# Side-chain replacements in a nanobody against a Helicobacter FkbM domain protein

The starting design is a nanobody that lays its CDR3 loop alongside a strand of its target, a methyltransferase FkbM domain-containing protein from Helicobacter. All structures and outcomes here are computed, with binding inferred from modelled complexes rather than measured.

Target sequence, possibly a single domain: MKIDTDGFDFKVLRSARETLEMHKPCIYFEWDKFHLEAQNENVLSIFSFLGELGYEWAIIYDNFGNLLCTISTSDTQNLALLMKYTKISNCNIFYYDVLLFHSISDCEEYLRYKGV

Starting nanobody: EVQLQASGGGLVQAGGSLRLSCAASGRTLNLLTMAWFRQAPGKEREFVTAINGLTGSTSYTDSVKGRFTISRDNAKNTVYLEMNSLKPEDTAVYYCATPGFVVLRGYSNEGIYDYWGQGTQVTVSS

A model of the two together, with the target as the first chain:
């Protein structure tokens, strides 16, 4: 199976565990069901992995760049509903951009920086 | 806050080579994703390449694969773009940019890049 040029390899992310635990950088990814399924990952795997490393909060943007919500990485029910929403035939939302933070205070600081 | 300065552009004959530099100040680039974009006259700015500081992974737009190489030197807080086998269609202003965070997927999404260097002109003559 080929991964496109903008693809993400989840195995490589897992190998960076120690660096993530040490430095706790803010993380962005384009959250797209089809690319994750192509790697045999369910759509929530990245949230569960980073949640285990203490990443507690995410900002969710639609594919037009609009801020939709902030959400706990442990809110698996609502994360699953967000992914289901991309299947509505008259909706132009097919994926999300996600920005993940280690803490809610980091998320709040970022939102203040962006003027939200 | 990070400030970026791109340099190293110039005039070169087709088939030639150039090395661009992007020096950062204000913050270290250690884990950050860094990207190069370019804008030819009369065209929209386009993604060229990116490097992920966390994993070391790189991404290249198809038209530059095999000819361009992105690299970084954390000690100098600098990212490089080695451009080989240059073509007239590579003529553009080249910009370095960073979102200020780690990008795992979606490197080409220009909208996430909050910090931009001043461009450096690359001109490839035929």
């Amino acid at each position: 199976m080929k991964i496109d040029t903008d693809g993400f390899d989840f195995k490589v992310l897992r190998s960076a565990r120690e660096t993530l635990e040490m430095h706790k950088p803010c993380i962005y990814f384009e959250w797209d069901k089809f690319h994750l399924e192509a790697q045999n990952e369910n759509v929530l795997s990245i949230f569960s992995f980073l949640g285990e490393l203490g990443y507690e909060w995410a900002i969710i943007y639609d594919n037009f760049g609009n801020l939709l919500c902030t959400i706990s990485t442990s809110d698996t029910q609502n994360l699953a509903l967000l992914m289901k929403y991309t299947k509505i035939s008259n909706c132009n939302i097919f994926y999300y951009d996600v920005l993940l933070f280690h803490s809610i205070s980091d998320c709040e600081e970022y939102l203040r920086y962006k003027g939200v | 806050e990070v400030q970026l300065q791109a340099s190293g552009g110039g005039l070169v004959q087709a088939g030639g080579s150039l090395r661009l530099s992007c020096a950062a100040s204000g913050r270290t680039l250690n884990l950050l994703t860094m990207a190069w974009f370019r804008q030819a006259p009369g065209k929209e700015r386009e993604f060229v390449t990116a490097i992920n500081g966390l994993t070391g992974s790189t991404s290249y737009t198809d038209s530059v694969k095999g000819r361009f190489t992105i690299s970084r030197d954390n000690a100098k807080n600098t990212v490089y773009l080695e451009m080989n086998s240059l073509k007239p269609e590579d003529t553009a202003v080249y910009y370095c940019a960073t979102p200020g965070f780690v990008v795992l997927r979606g490197y080409s999404n220009e909208g996430i890049y909050d910090y931009w260097g001043q461009g450096t002109q690359v001109t490839v003559s035929s």

Numbering is sequential along each chain, not an antibody scheme. Nanobody residues V102, L104 and R105 form backbone hydrogen bonds with target C26, Y28 and E30. Nearby, nanobody L31 in CDR1 and L54 and T55 in CDR2 cover a helical stretch from target V12 to H23. Each trial makes two replacements in the reference, the best design up to that point, which is initially this one.

## 1. S57R and L104F

Combining S57R with L104F comes out far behind in the prediction. In the reference, CDR2 residue S57 has no lasting target contact, while L104 nestles among target F8, L13 and I27. The variant cannot be placed reliably. A phenyl ring may crowd this hydrophobic pocket, although the added charge could also matter.

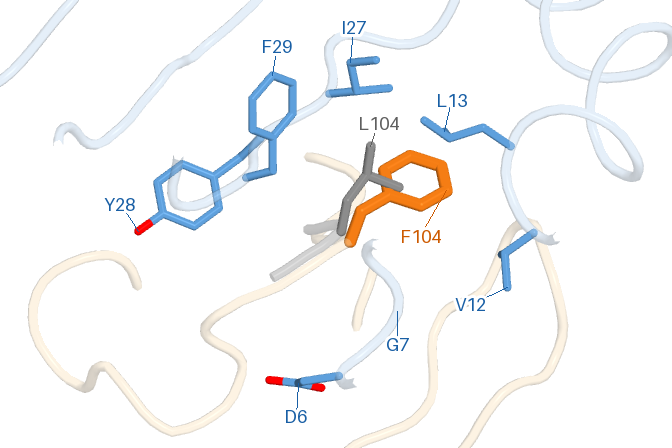
L104F near target L13, I27 and Y28, with the old side chain gray, the new one orange and target residues blue. Dashes in these pictures mark polar contacts in a single prediction; a bond that most other predictions lack is treated as absent in the text.

## 2. L31I and V102L

With L31I and V102L, the design falls behind. Nanobody I31 keeps target H23 and P25 but loses T19, perhaps because its earlier branching shortens its reach. Nanobody L102 retains its backbone bonds and P25 contact and adds target I27, without a net benefit.

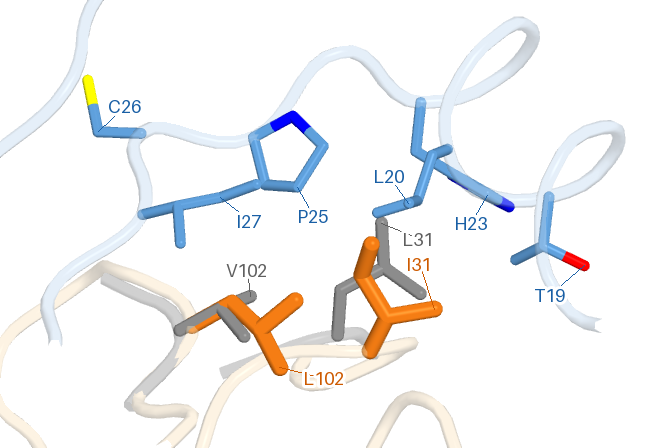
V102L and L31I beside target T19, H23, P25 and I27.

## 3. V103W and G106H

V103W and G106H leave the design well behind. In the reference CDR3, V103 rests against target Y28, and G106 grazes target D6, Y28 and E30. No dependable binding arrangement emerges, possibly because both replacements add large rings close to the target strand.

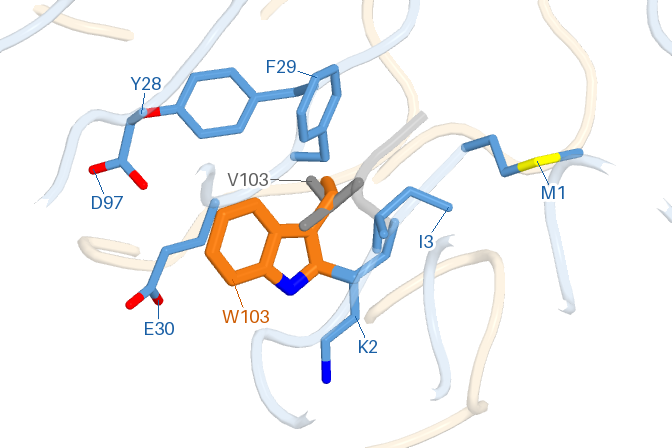
V103W near target Y28, E30 and D97.

## 4. F101E and V103I

The prediction puts F101E with V103I far behind. Nanobody F101 ordinarily lies against target C26, Y28 and L99, and the variant's placement is uncertain. A carboxylate probably suits that largely nonpolar surface poorly, but the larger isoleucine beside target Y28 may contribute.

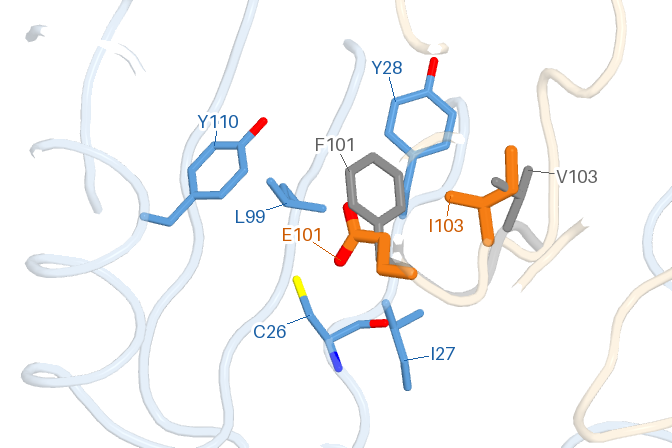
F101E and V103I, overlaid on the earlier pose, near target C26, Y28 and L99.

## 5. V103L and D114N

V103L and D114N also come out far behind. Leucine reshapes the side chain facing target Y28, while asparagine removes the charge that lets nanobody D114 form a salt bridge with target K114. Without a trustworthy model of the complex, these effects cannot be separated.

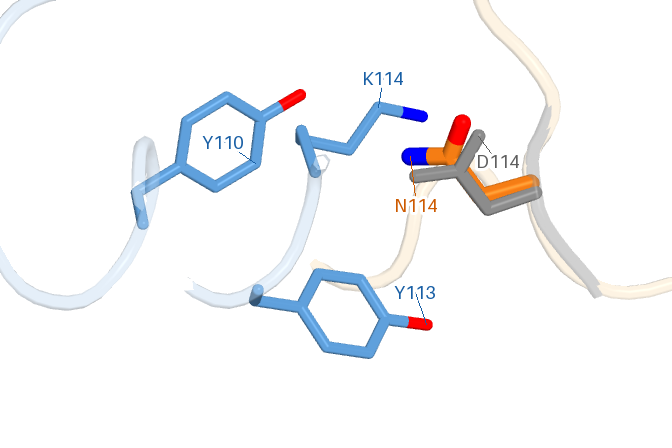
D114N, overlaid on the earlier pose, near target Y113 and K114.

## 6. L104V and I112L

The variant carrying L104V and I112L trails by a wide margin. Nanobody V104 keeps target F8 and L13 but trades I27 for F10 and F29, and L112 preserves the contact with target Y28. Elsewhere, nanobody R105 loses its salt bridge to target E30, and nanobody N109 its hydrogen bond to target Y28. The smaller valine may reseat the loop.

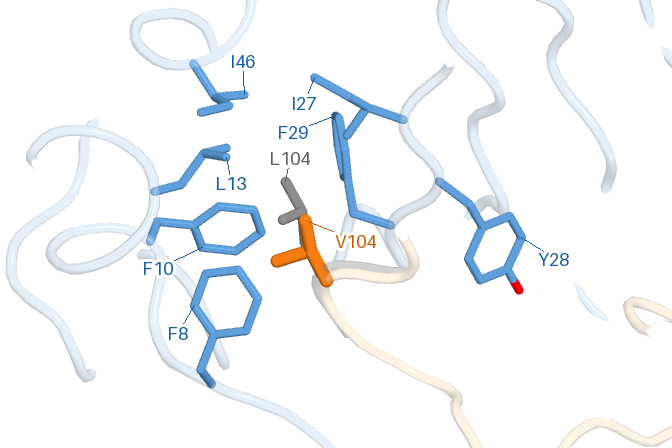
L104V among target F8, F10, L13, I27 and F29.

## 7. L104I and Y107V

L104I paired with Y107V comes out behind. Nanobody I104 adds target F10 and F29 and a backbone bond to F8. In CDR3, V107 meets target D6 and bonds to its backbone, where tyrosine only brushed it. These added contacts do not explain the setback.

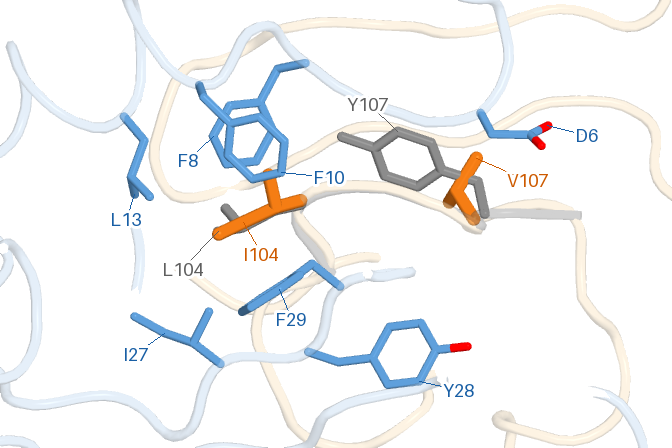
L104I and Y107V with target D6, F8, F10 and F29.

## 8. V103A and Y107F

Introducing V103A and Y107F puts the design far behind. Nanobody A103 still meets target Y28, while F107 skims target I3 instead of D6. Nanobody L104 gains target D9 and V12, and nanobody D114 gains target Y113, but nanobody N109 loses its bond to target Y28. This suggests a less favorable seating of CDR3.

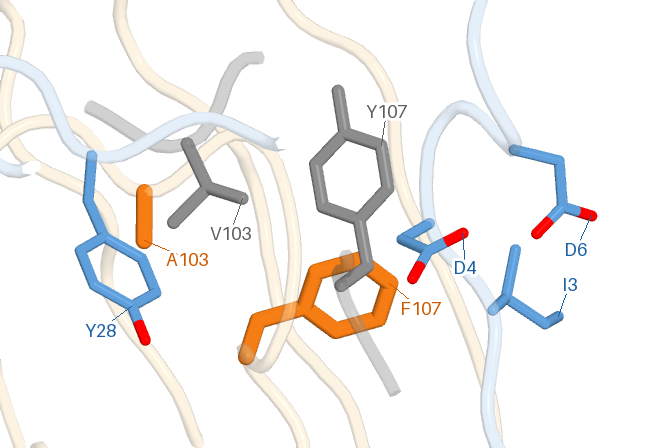
V103A and Y107F near target I3, D6 and Y28.

## 9. R105I and Y115E

R105I with Y115E finishes about level, and the reference stays. Nanobody I105 gives up the salt bridge to target E30 and the hydrogen bond to H35, yet still touches both, along with F8, keeps its backbone bond and adds F29. Nanobody E115 loses the hydrogen bond to target Y113. The lost polar interactions appear dispensable in this combination.

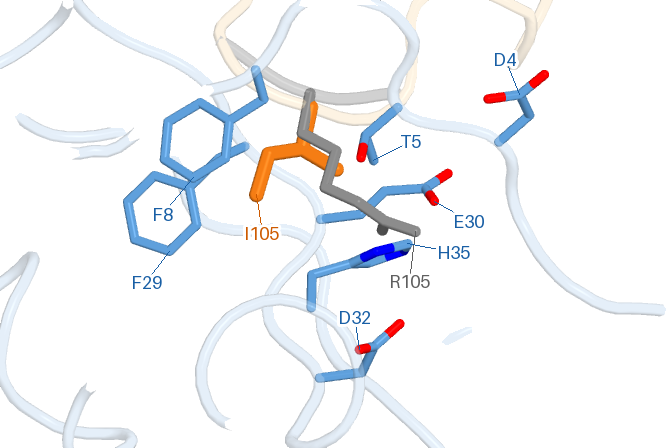
R105I beside target F8, F29, E30 and H35.

## 10. Y107M and D114Y

Y107M together with D114Y lands far behind. Methionine replaces a ring that only grazes target D6, and neutral tyrosine cannot form a salt bridge with target K114. Losing that pairing is a plausible cause, though the complex is too uncertain to show it.

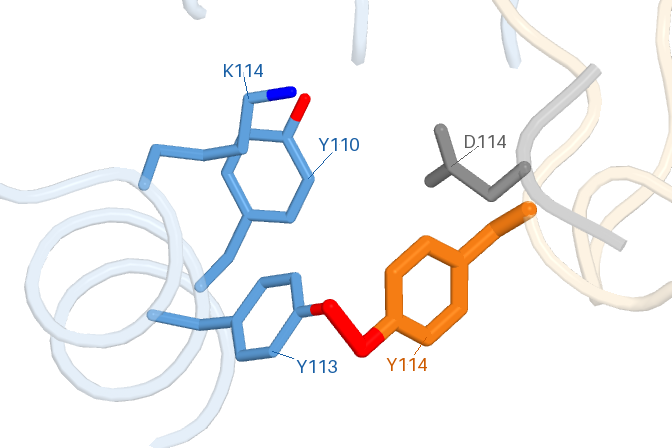
D114Y near target Y110, Y113 and K114.

## 11. L31R and D114I

For L31R and D114I, the prediction is again far behind, with no reliable placement. Arginine brings charge to where leucine touches target T19, H23 and P25, and isoleucine removes the charged partner of target K114. Either could be responsible.

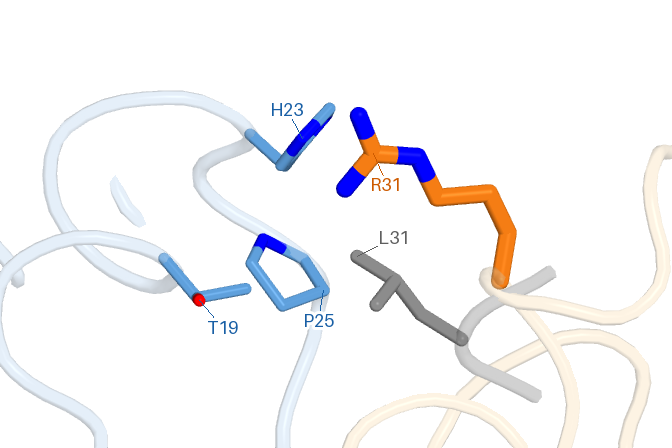
L31R, overlaid on the earlier pose, near target T19, H23 and P25.

## 12. L104I and R105K

L104I with R105K comes out ahead, and both are carried into a new reference. Nanobody I104 keeps the leucine's contacts and adds target F29, perhaps filling the pocket better. Nanobody K105 preserves the arginine's interactions, including the salt bridge to target E30. Since L104I also appears in trial 7, which falls behind, the accompanying replacement seems to matter.

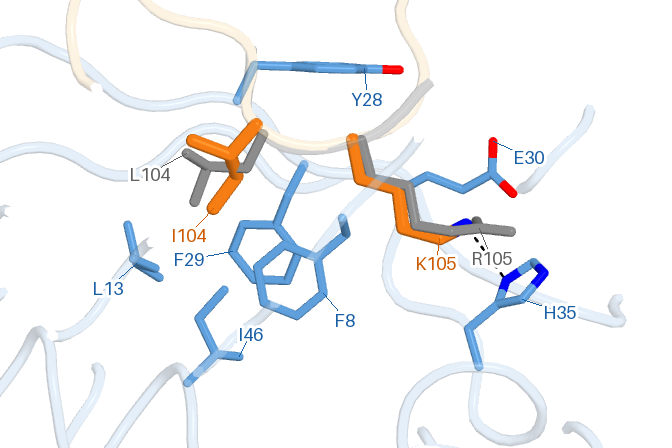
R105K and L104I with target F8, L13, F29, E30 and H35.

## 13. L54E and K105Q

L54E and K105Q drop the design far behind the reference. Nanobody E54 hydrogen-bonds to target H23 but leaves A16 and L20, nonpolar residues that probably suit leucine better. Nanobody Q105 keeps its backbone bond to target E30, but its side chain meets F29 in place of F8, E30 and H35. The whole nanobody shifts, and its L31 loses target T19 and P25.

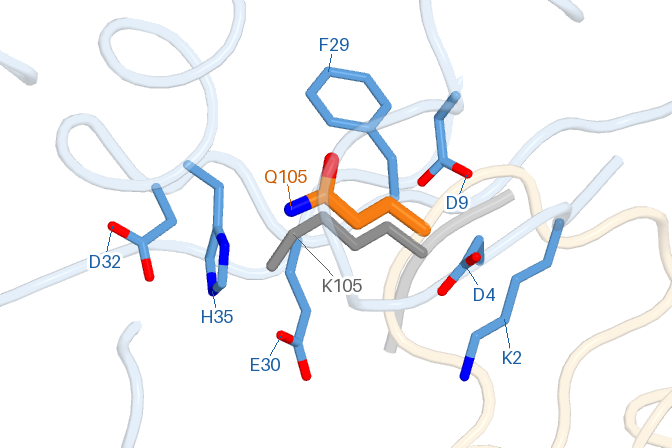
K105Q near target F29, E30 and H35.

## 14. F101Y and V102R

The pair F101Y and V102R comes out far behind and yields no credible complex. Tyrosine adds a hydroxyl to the ring facing target C26, Y28 and L99, while arginine puts a long, charged chain where valine meets target P25. Both may be too polar for these surfaces.

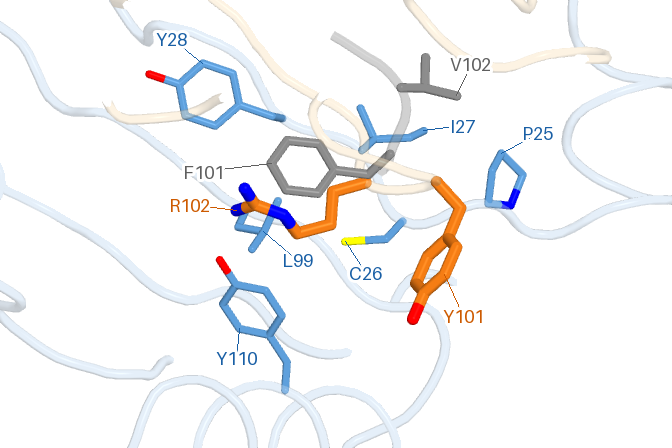
V102R and F101Y, overlaid on the earlier pose, near target P25, Y28 and L99.

## 15. V102S and Y107E

With V102S and Y107E, the design lags far behind. Nanobody S102 keeps its backbone bonds but loses target P25, and E107 skims target D4, D6 and F8, where the aspartates may repel it. Nanobody L31 and L54 lose target T19 and A16, respectively, and the salt bridge from nanobody K105 to target E30 disappears.

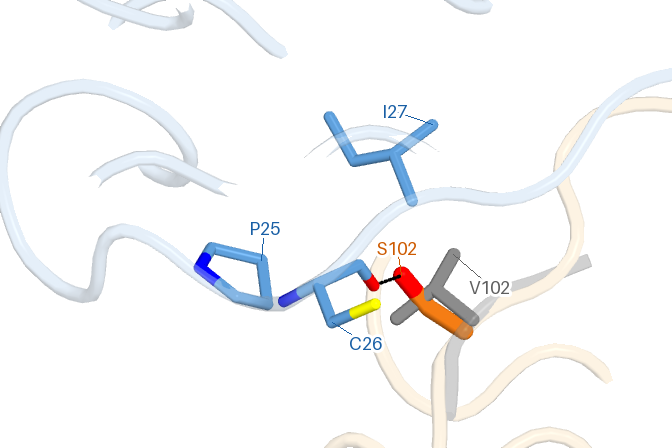
V102S beside target P25, C26 and I27.

## 16. T55Y and K105S

T55Y and K105S come out ahead in the prediction, and both join the reference. Nanobody Y55 extends the threonine's contact with target V12 to L13. Nanobody S105 loses the salt bridge and target H35, but still touches F8 and hydrogen-bonds to the backbone of E30. Broader coverage of the helix may explain the gain, although neither replacement is tested alone.

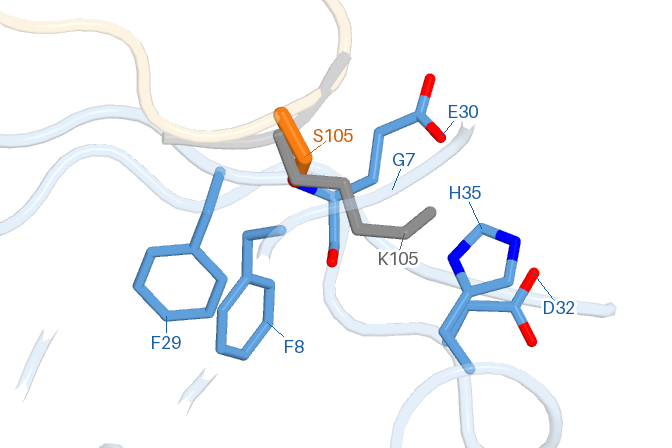
K105S near target F8, E30 and H35.

## 17. F101V and I104T

F101V combined with I104T falls far behind, and its placement is unresolved. Valine removes a ring that now contacts target Y110 as well as C26, Y28 and L99. Threonine brings a hydroxyl among target F8, L13, I27 and F29. Both probably diminish hydrophobic burial.

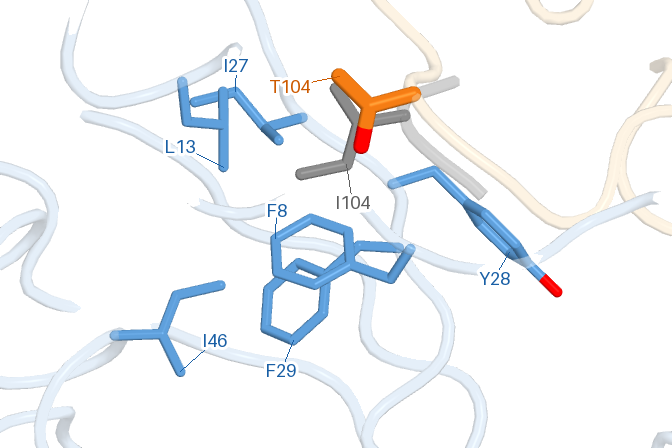
I104T among target F8, L13, I27 and F29.

## 18. F101Y and I104D

F101Y with I104D comes out far behind, without a dependable model. Burying aspartate in the hydrophobic pocket around target L13 and I27 is likely to be costly. The tyrosine facing target Y28 and L99 may contribute, but here, as in trial 14, its effect is not isolated.

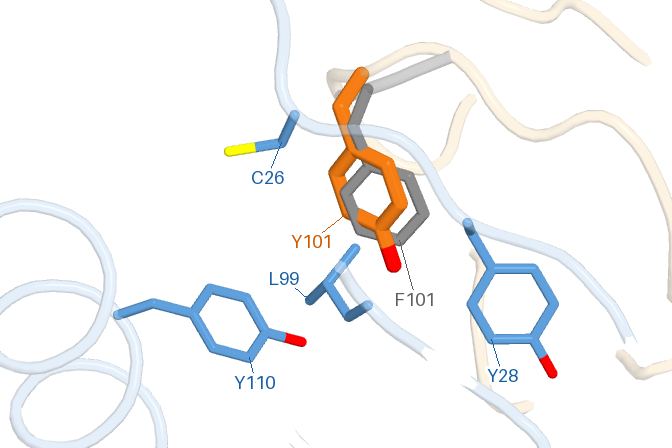
F101Y, overlaid on the earlier pose, near target C26, Y28, L99 and Y110.

## What the target wants from a binder

The best design is that of trial 16, carrying T55Y, L104I and R105S relative to the start. It comes out far ahead of the starting nanobody, with a confidently predicted interface that includes a salt bridge from framework K65 to target D4.

Final nanobody: EVQLQASGGGLVQAGGSLRLSCAASGRTLNLLTMAWFRQAPGKEREFVTAINGLYGSTSYTDSVKGRFTISRDNAKNTVYLEMNSLKPEDTAVYYCATPGFVVISGYSNEGIYDYWGQGTQVTVSS

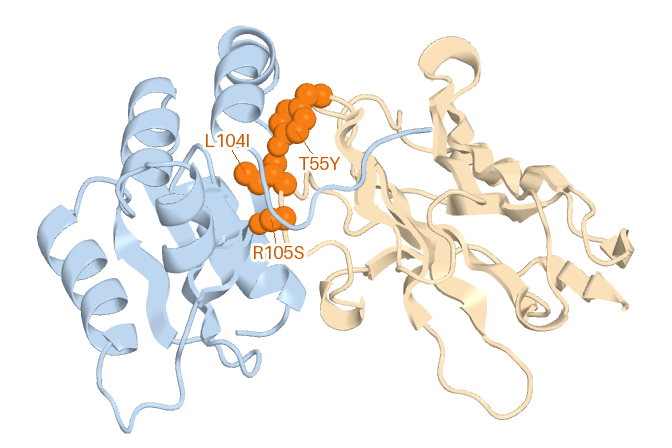
The final complex, with the target pale blue, the nanobody pale orange and side chains differing from the start as orange spheres.

Because replacements come in pairs, preferences at single positions remain inferences. The predictions favor a CDR3 bonded along the backbone of target C26 to E30, with phenylalanine at nanobody position 101, valines at 102 and 103, and isoleucine or leucine at 104 in the pocket formed by target F8, L13, I27 and F29. Nanobody position 105 need not be charged: serine and isoleucine are accommodated while maintaining a hydrogen bond to the backbone of target E30.

Around this core, the predictions favor leucines at nanobody positions 31 and 54 and tyrosine at 55 against the helical surface. They also favor keeping nanobody N109 and I112 beside target Y28, and nanobody D114 opposite target K114. They argue against charge at the hydrophobic contacts, a much larger or smaller residue at nanobody position 104, and replacement of nanobody V103, Y107 or D114, since every variant altering any of these three comes out behind.